# Fitting an antibody to a Pseudomonas peptidase inhibitor

How does an antibody hold a surface where oily and polar groups lie side by side? This largely helical site, on a peptidase inhibitor I78 family protein from Pseudomonas, mixes aromatic and aliphatic side chains with charges and backbone groups. Covering nonpolar atoms generally pays, but a polar group that loses its water needs a new partner.

Target sequence: MTNEVITQALQYLVGSRYVPTVKAYIGEMTGLEKVIGPGDITTLDFNPMRLHVNVDKAGLVSGFSFG

Starting antibody Fv: VH: EVQLVESGGGLVQPGGSLRLSCAASGFTFSMYKMNWVRQAPGKGLEWVGEIKPKLQSYTTHYAESVKGRFTISRDDSKNSLYLQMNSLKTEDTAVYYCARLLMFYPPGSTSEDAMDPWGQGTTVTVSS VL: DIVMTQTPLSLSVTPGQPASISCKSSQSLVNSDGITYLNWVLQKPGQSPQRLIYEGSNRASGVPDRFSGSGSGTDFTLKISRVEAEDVGVYYCMQGYSGYTFGQGTKLEIK

Backbone model:
């Protein structure tokens, strides 16, 4: 499963309200071990298997990125 | 409205086979892990197994009591979940439920997803 | 396998009185983000199970506020502040941390 396929499958979440359990849901749906949300502590390295949940100022999911 | 409807139960002899179906509606079936749970007469609930969504390659896991005898499959185009039961034993007698078994409140969900309803169940009786 | 142990297995309660059900797991149900993988479900007589509490303490939609869940780690409690006749049934705790396991169930009856 490529990172592009995963990101595409998650697009329906864009515009929904972010809560921390969104990370657990994404992990269960995708099998990803590392899902990071706003305010989480992360290392400065690049990790191609780490998914970031991007959230706008209104608290809504705005997109996803790997790194 | 989230609905799960089981079918295919019946009377079968030990060593026999039976295939159960679960028709899903009211939610995006392909995005959820699905489960079978059973309840023997007068007993508690027992998890039978799971099948993961397409993103996790439809990977399955089973309770030890059924491993090697039961197979879970799904057809996302038909919103359907299946349980193939082979080499049936009298201890497999139970009401069989299909369920999502949500541990969280899924993103974009309705109040019915927060309730996470189960199916009504289908009865399997294994008797000689 | 994670073992779930419920106590008591049976309760007989006078209407209007409180009830409390304990659930213990053989290992922690809390992940590194602090998320609790513990639900409570109720099976009323002749009905399918329904979710009451998710994530240890959150009431599912439509569940009266007399129901509350608490606890963390391995020890969890479901409380009913004032038992009503419609609360009769079998209560199960369920873990979803590693596979799924149900407790043995607690049958609640009206005295």
């Amino acid at each position: 499963m490529t990172n592009e396929v995963i990101t595409q499958a998650l697009q329906y979440l864009v515009g929904s309200r972010y809560v921390p359990t969104v990370k657990a849901y994404i992990g269960e749906m995708t099998g990803l071990e590392k899902v990071i949300g706003p305010g989480d502590i992360t290392t400065l390295d690049f990790n191609p298997m780490r998914l970031h949940v991007n959230v706008d100022k209104a608290g809504l999911v705005s997109g996803f990125s790997f790194g | 409205e989230v609905q799960l409807v089981e079918s295919g139960g019946g009377l079968v002899q030990p060593g026999g086979s039976l295939r159960l179906s679960c028709a899903a509606s009211g939610f995006t079936f392909s995005m959820y892990k699905m489960n079978w749970v059973r309840q023997a007469p007068g007993k508690g609930l027992e998890w039978v197994g799971e099948i993961k969504p397409k993103l996790q390659s439809y990977t399955t896991h089973y309770a030890e009591s059924v491993k090697g005898r039961f197979t879970i499959s799904r057809d996302d185009s038909k919103n359907s979940l299946y349980l193939q039961m082979n080499s049936l034993k009298t201890e497999d007698t139970a009401v069989y439920y299909c369920a999502r078994l949500l541990m969280f409140y899924p993103p974009g969900s309705t109040s019915e997803d927060a309730m996470d309803p189960w199916g009504q169940g289908t009865t399997v009786t294994v008797s000689s | 396998d994670i073992v779930m142990t419920q106590t008591p297995l049976s309760l007989s309660v006078t209407p209007g009185q409180p009830a409390s059900i304990s659930c213990k797991s053989s290992q922690s149900l809390v992940n590194s983000d602090g998320i609790t993988y513990l639900n409570w479900v109720l099976q009323k007589p002749g009905q399918s199970p329904q979710r009451l509490i998710y994530e240890g303490s959150n009431r599912a939609s439509g569940v009266p506020d007399r129901f509350s869940g608490s606890g963390s780690g391995t020890d969890f409690t479901l409380k009913i502040s004032r038992v009503e006749a419609e609360d009769v049934g079998v209560y199960y705790c369920m873990q979803g941390y590693s596979g799924y396991t149900f407790g043995q169930g607690t049958k609640l009856e009206i005295k």

All structures and binding effects described here come from computation, and none has been measured. HC and LC mark the antibody's heavy and light chains, and numbering runs sequentially along each chain. Each round mutates the template, meaning the best design so far, and is judged against it.

## The heavy-chain loops and target residues 21 to 29

Problem: Round 1 makes HC F104D in CDR-H3. What follows when an aromatic ring gives way to a small acid?

Solution: The variant ranks far worse, and the template stays. HC F104 rests against target T21 and A24, whereas the aspartate variant cannot be placed reliably. A short, charged side chain is probably a poor cover for their methyl groups.

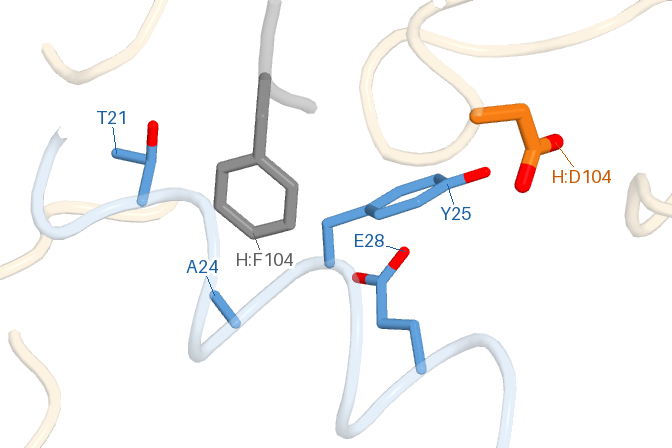
HC F104D is overlaid on the template's pose, with the old side chain gray, the new one orange, and target T21, A24, Y25 and E28 blue. Throughout, dashed lines are the polar contacts of just the one model drawn; some don't hold up in repeat predictions, and the text doesn't count them.

Problem: Round 2 combines a longer acid with a CDR-H1 mutation. How does HC Y32Q+F104E fare?

Solution: It is inferior by the score and is dropped. The rings that meet target Y25 (HC Y32) and target T21 and A24 (HC F104) are both gone, and no trustworthy pose emerges. Either loss could be responsible.

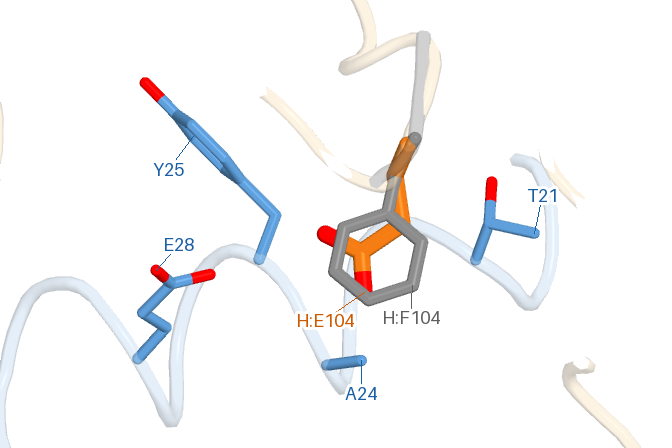
HC F104E appears beside target T21, A24, Y25 and E28.

Problem: What does HC P53N, in CDR-H2, do in round 3?

Solution: It ranks better and becomes the template. Proline leans on target M29, while asparagine hydrogen-bonds to that residue's backbone. The pose also shifts: HC Y32 reaches target M29, the HC M103 backbone bonds to target E28, and LC E55 bonds to target T21. HC L55 and Q56 stop packing against target M29, and HC Q56 loses its bond to the target E28 backbone. The benefit may come from this whole rearrangement.

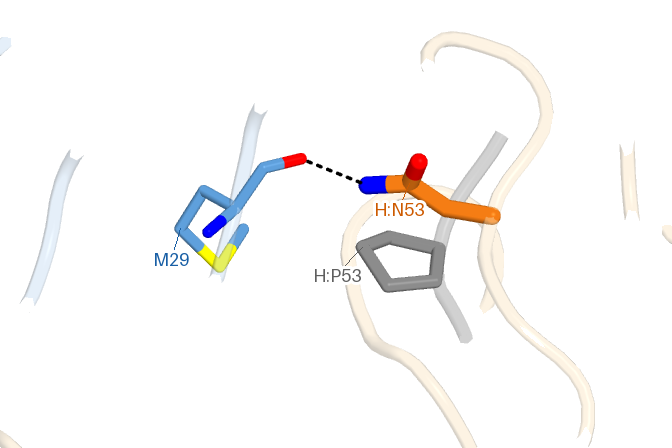
HC P53N is shown with target M29.

Problem: Round 4 introduces HC F104M. How does a flexible hydrophobic chain compare with the ring?

Solution: This variant is expected to be a weaker binder and is set aside. In the shifted pose, HC F104 touches target T21, A24, Y25 and E28, and its backbone bonds to that glutamate. Methionine yields no dependable pose, suggesting that shape matters as well as hydrophobicity.

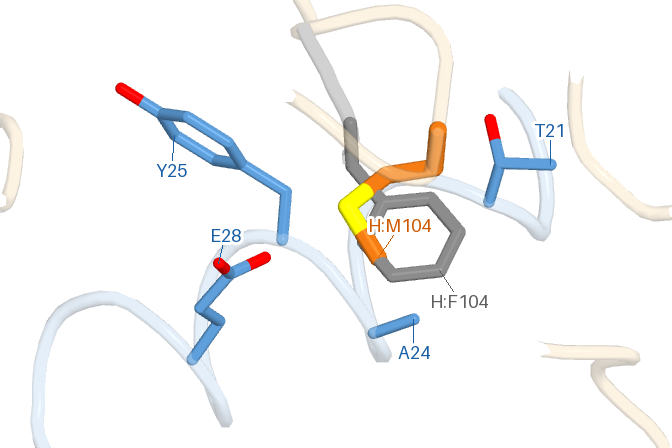
HC F104M is drawn with target T21, A24, Y25 and E28.

Problem: What if two CDR-H3 leucines turn polar, as in round 5's HC L101H+L102Q?

Solution: The pair ranks far worse and is discarded. HC L101 only grazes target E28, while HC L102 lies against it. With no credible pose for the variant, lost packing and an altered loop shape are both possible causes.

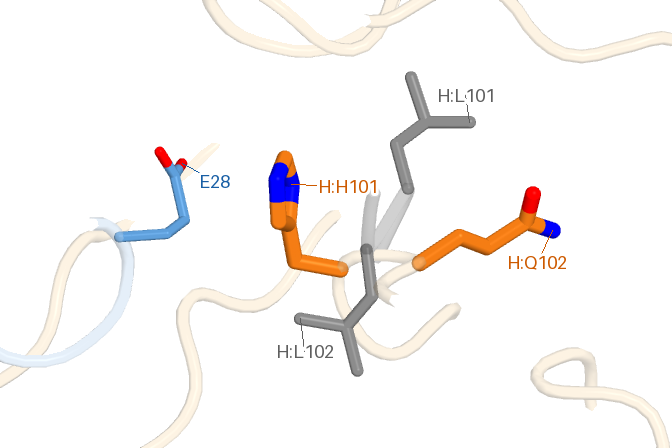
HC L101H+L102Q appears with target E28.

Problem: Round 6 brings an acid to CDR-H2 and a branched side chain to CDR-H3. Where does HC N53D+F104I rank?

Solution: It ranks far worse, so the template holds. The complex cannot be modelled with confidence. Aspartate lacks the amide donor that HC N53 presumably offers the target M29 backbone, and isoleucine lacks the flat face of HC F104. Their separate costs are unknown.

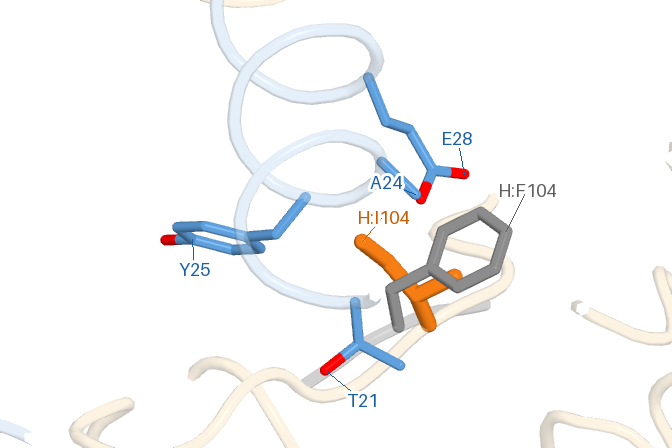
HC F104I is shown near target T21, A24, Y25 and E28.

## CDR-H2, CDR-H3 and the target's flanking loops

Problem: Round 7 alters both CDR-H2 and CDR-H3 with HC Q56E+Y105S. What is the effect?

Solution: A much weaker binder is expected, and neither mutation is kept. HC Q56 sits against target T30 and G31, and HC Y105 just brushes target Y25. The variant's pose is uncertain. An acid may be unwelcome near backbone carbonyls and target E28, or the tyrosine may support its own loop.

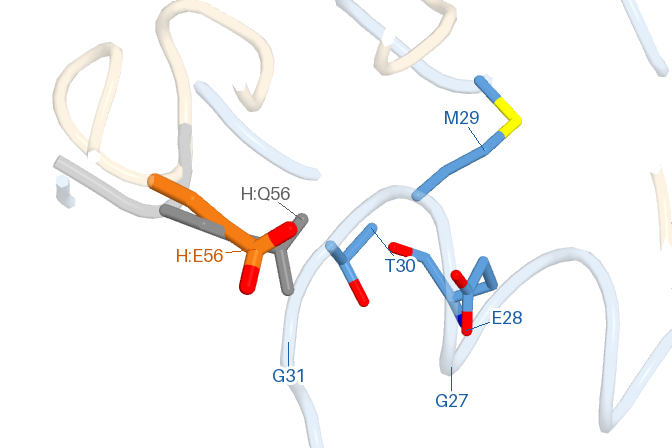
HC Q56E is drawn beside target G27 through G31.

Problem: How does HC L102D, alone in CDR-H3, perform in round 8?

Solution: It is far inferior by the score and is dropped. Leucine lies against target E28, so aspartate would plausibly trade that packing for repulsion between acids. No reliable pose is available to check this.

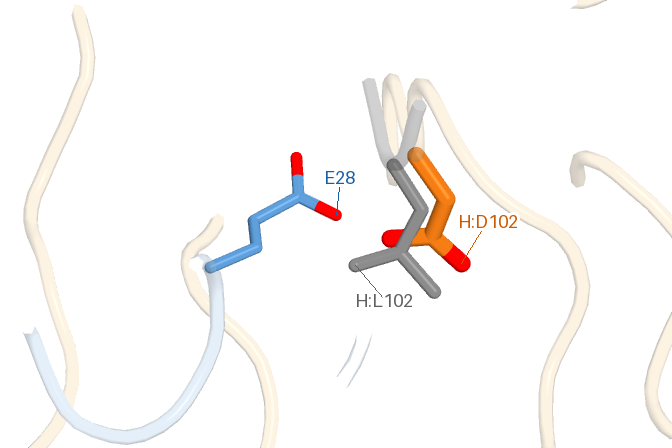
HC L102D appears next to target E28.

Problem: In round 9, what comes of placing a large ring in CDR-H3 with HC P106Y?

Solution: The ranking is about the same, and proline stays. Proline contacts target Y25. Tyrosine also reaches target L13, S16, V19 and V22, and hydrogen-bonds to target S16 and the R17 backbone. Target E28 gains a salt bridge with HC K33 and a backbone bond with HC Q56, but loses its bond to HC M103. The richer contacts do not explain the tie.

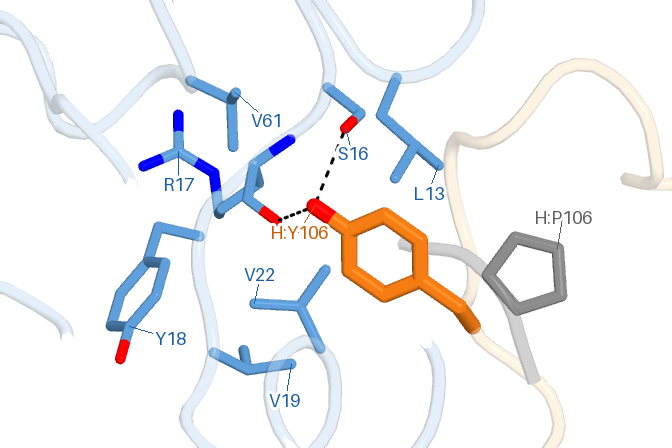
HC P106Y is shown among target L13, S16, R17, V19 and V22.

Problem: Round 10 shortens two side chains with HC Q56D+Y105G. How does it compare?

Solution: It ranks far worse and is not carried forward. No convincing pose replaces the one with HC Q56 against target T30 and G31. As in round 7, a new acid accompanies the loss of HC Y105, so the causes remain entangled. Glycine may also loosen CDR-H3.

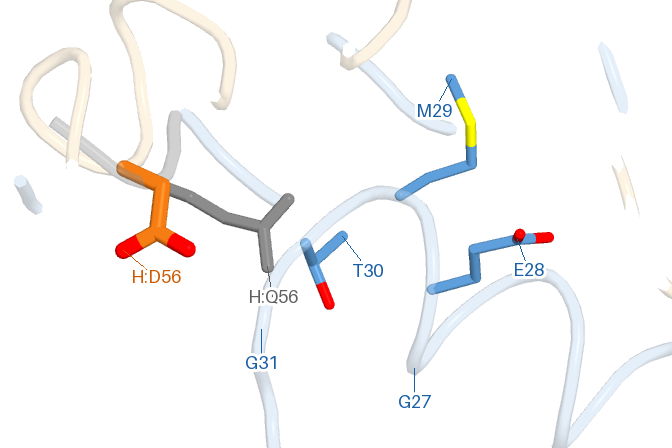
HC Q56D is overlaid on the template's pose beside target G27 through G31.

## CDR-H1, CDR-L1 and their neighbouring loops

Problem: Round 11 puts a positive charge in CDR-H1. What does HC M31R do?

Solution: It is expected to be a much stronger binder and becomes the template. Methionine touches target M29, whereas arginine lies against target Y12, an aromatic partner that may suit its flat, charged tip. Elsewhere, HC K33 forms a salt bridge with target E28, HC Q56 regains that residue's backbone, and HC L55 meets target A9. LC D33 loses its salt bridge to target K23.

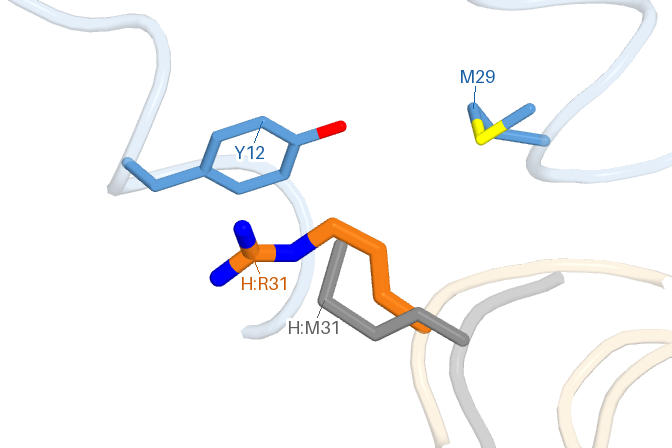
HC M31R appears with target Y12 and M29.

Problem: Round 12 spans CDR-H3 and CDR-L1. How does HC S109I + LC D33N fare?

Solution: The pair is superior by the score, and both mutations enter the template. Neither old residue has a persistent target contact. Now HC I109 covers target L13 and Y25, LC N33 hydrogen-bonds to the target E33 backbone, and HC P106 reaches target T21. Added nonpolar packing and a neutral amide near an acid both make sense, but neither is tested alone.

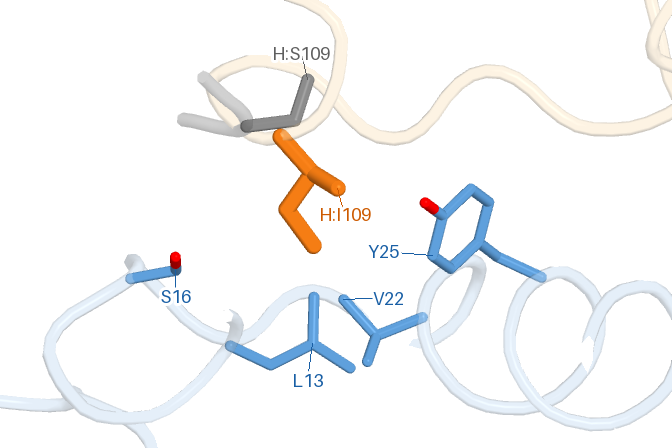
HC S109I is drawn with target L13, S16, V22 and Y25.

Problem: What happens when round 13 moves a side-chain branch in CDR-H2 with HC L55I?

Solution: The two designs rank about level, and leucine remains. Isoleucine keeps the contacts with target M1 and T30 but misses target A9, apparently at little cost.

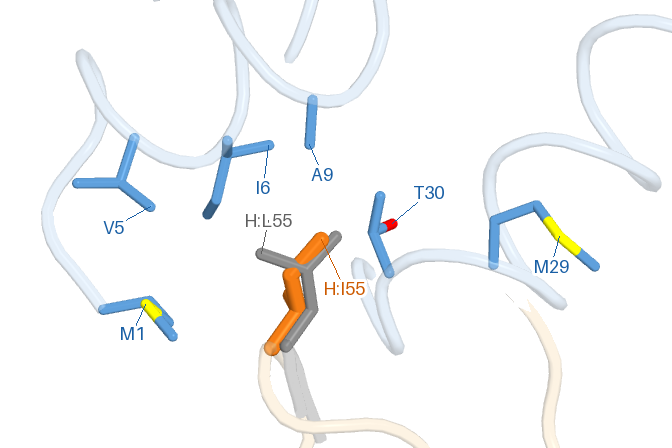
HC L55I is shown among target M1, V5, I6, A9, M29 and T30.

Problem: Round 14 adds a charge in CDR-H1 and a hydroxyl in CDR-H3. Where does HC Y32R+F104Y land?

Solution: It ranks worse, leaving the template unchanged. HC R32 trades target M29 for target Y25 and a salt bridge with target E28. HC Y104 keeps target A24 and Y25, adds T21, and hydrogen-bonds to E28 without packing against it. Meanwhile, HC M103 loses its backbone bond to target E28, and HC P106 leaves target T21 and V22. These losses may outweigh the new polar contacts.

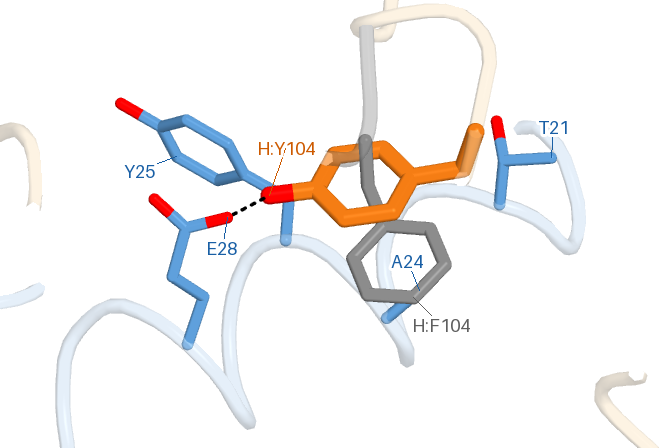
HC F104Y appears beside target T21, A24, Y25 and E28.

Problem: Round 15 removes a charge at the base of CDR-H3. What does HC D116N change?

Solution: Predicted binding is essentially unchanged, so aspartate stays. Neither residue makes lasting contact with the target, which probably explains the indifference.

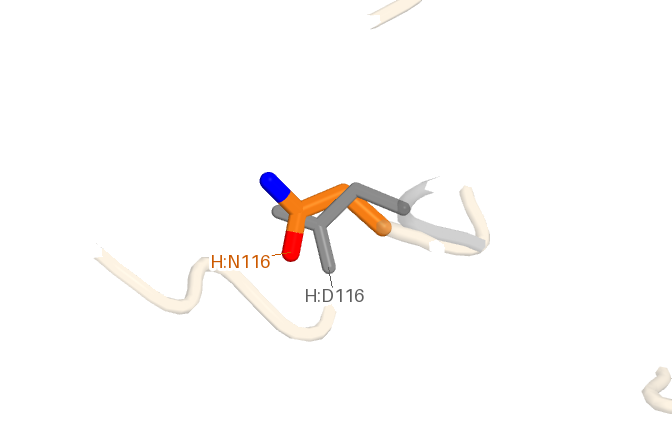
HC D116N is shown with no target residue close enough to draw.

## What the target surface asks for

The best design carries HC M31R+P53N+S109I and LC D33N. It ranks far better than the start, and its interface is predicted with confidence.

Final sequence: VH: EVQLVESGGGLVQPGGSLRLSCAASGFTFSRYKMNWVRQAPGKGLEWVGEIKNKLQSYTTHYAESVKGRFTISRDDSKNSLYLQMNSLKTEDTAVYYCARLLMFYPPGITSEDAMDPWGQGTTVTVSS VL: DIVMTQTPLSLSVTPGQPASISCKSSQSLVNSNGITYLNWVLQKPGQSPQRLIYEGSNRASGVPDRFSGSGSGTDFTLKISRVEAEDVGVYYCMQGYSGYTFGQGTKLEIK

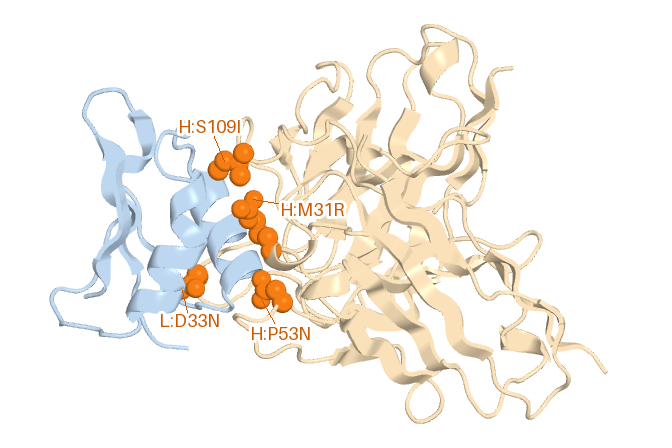
The final complex shows the target in pale blue and the antibody in pale orange, with side chains that differ from the start as orange spheres.

At the centre, the predictions favor phenylalanine at HC 104 against target A24, Y25 and E28, with the CDR-H3 backbone bonding to that glutamate and leucine retained at HC 102. They also favor arginine at HC 31 against target Y12, and asparagine at HC 53 for the target M29 backbone.

Paired mutations lend less direct support to glutamine at HC 56, isoleucine at HC 109 over target L13 and Y25, and asparagine at LC 33. There is latitude for isoleucine at HC 55, tyrosine at HC 106 and asparagine at HC 116.

The predictions disfavor acids at HC 102 and 104, and possibly at HC 53 and 56. Every tested variant that replaces HC F104 ranks worse, and extra contacts elsewhere do not by themselves ensure a better rank.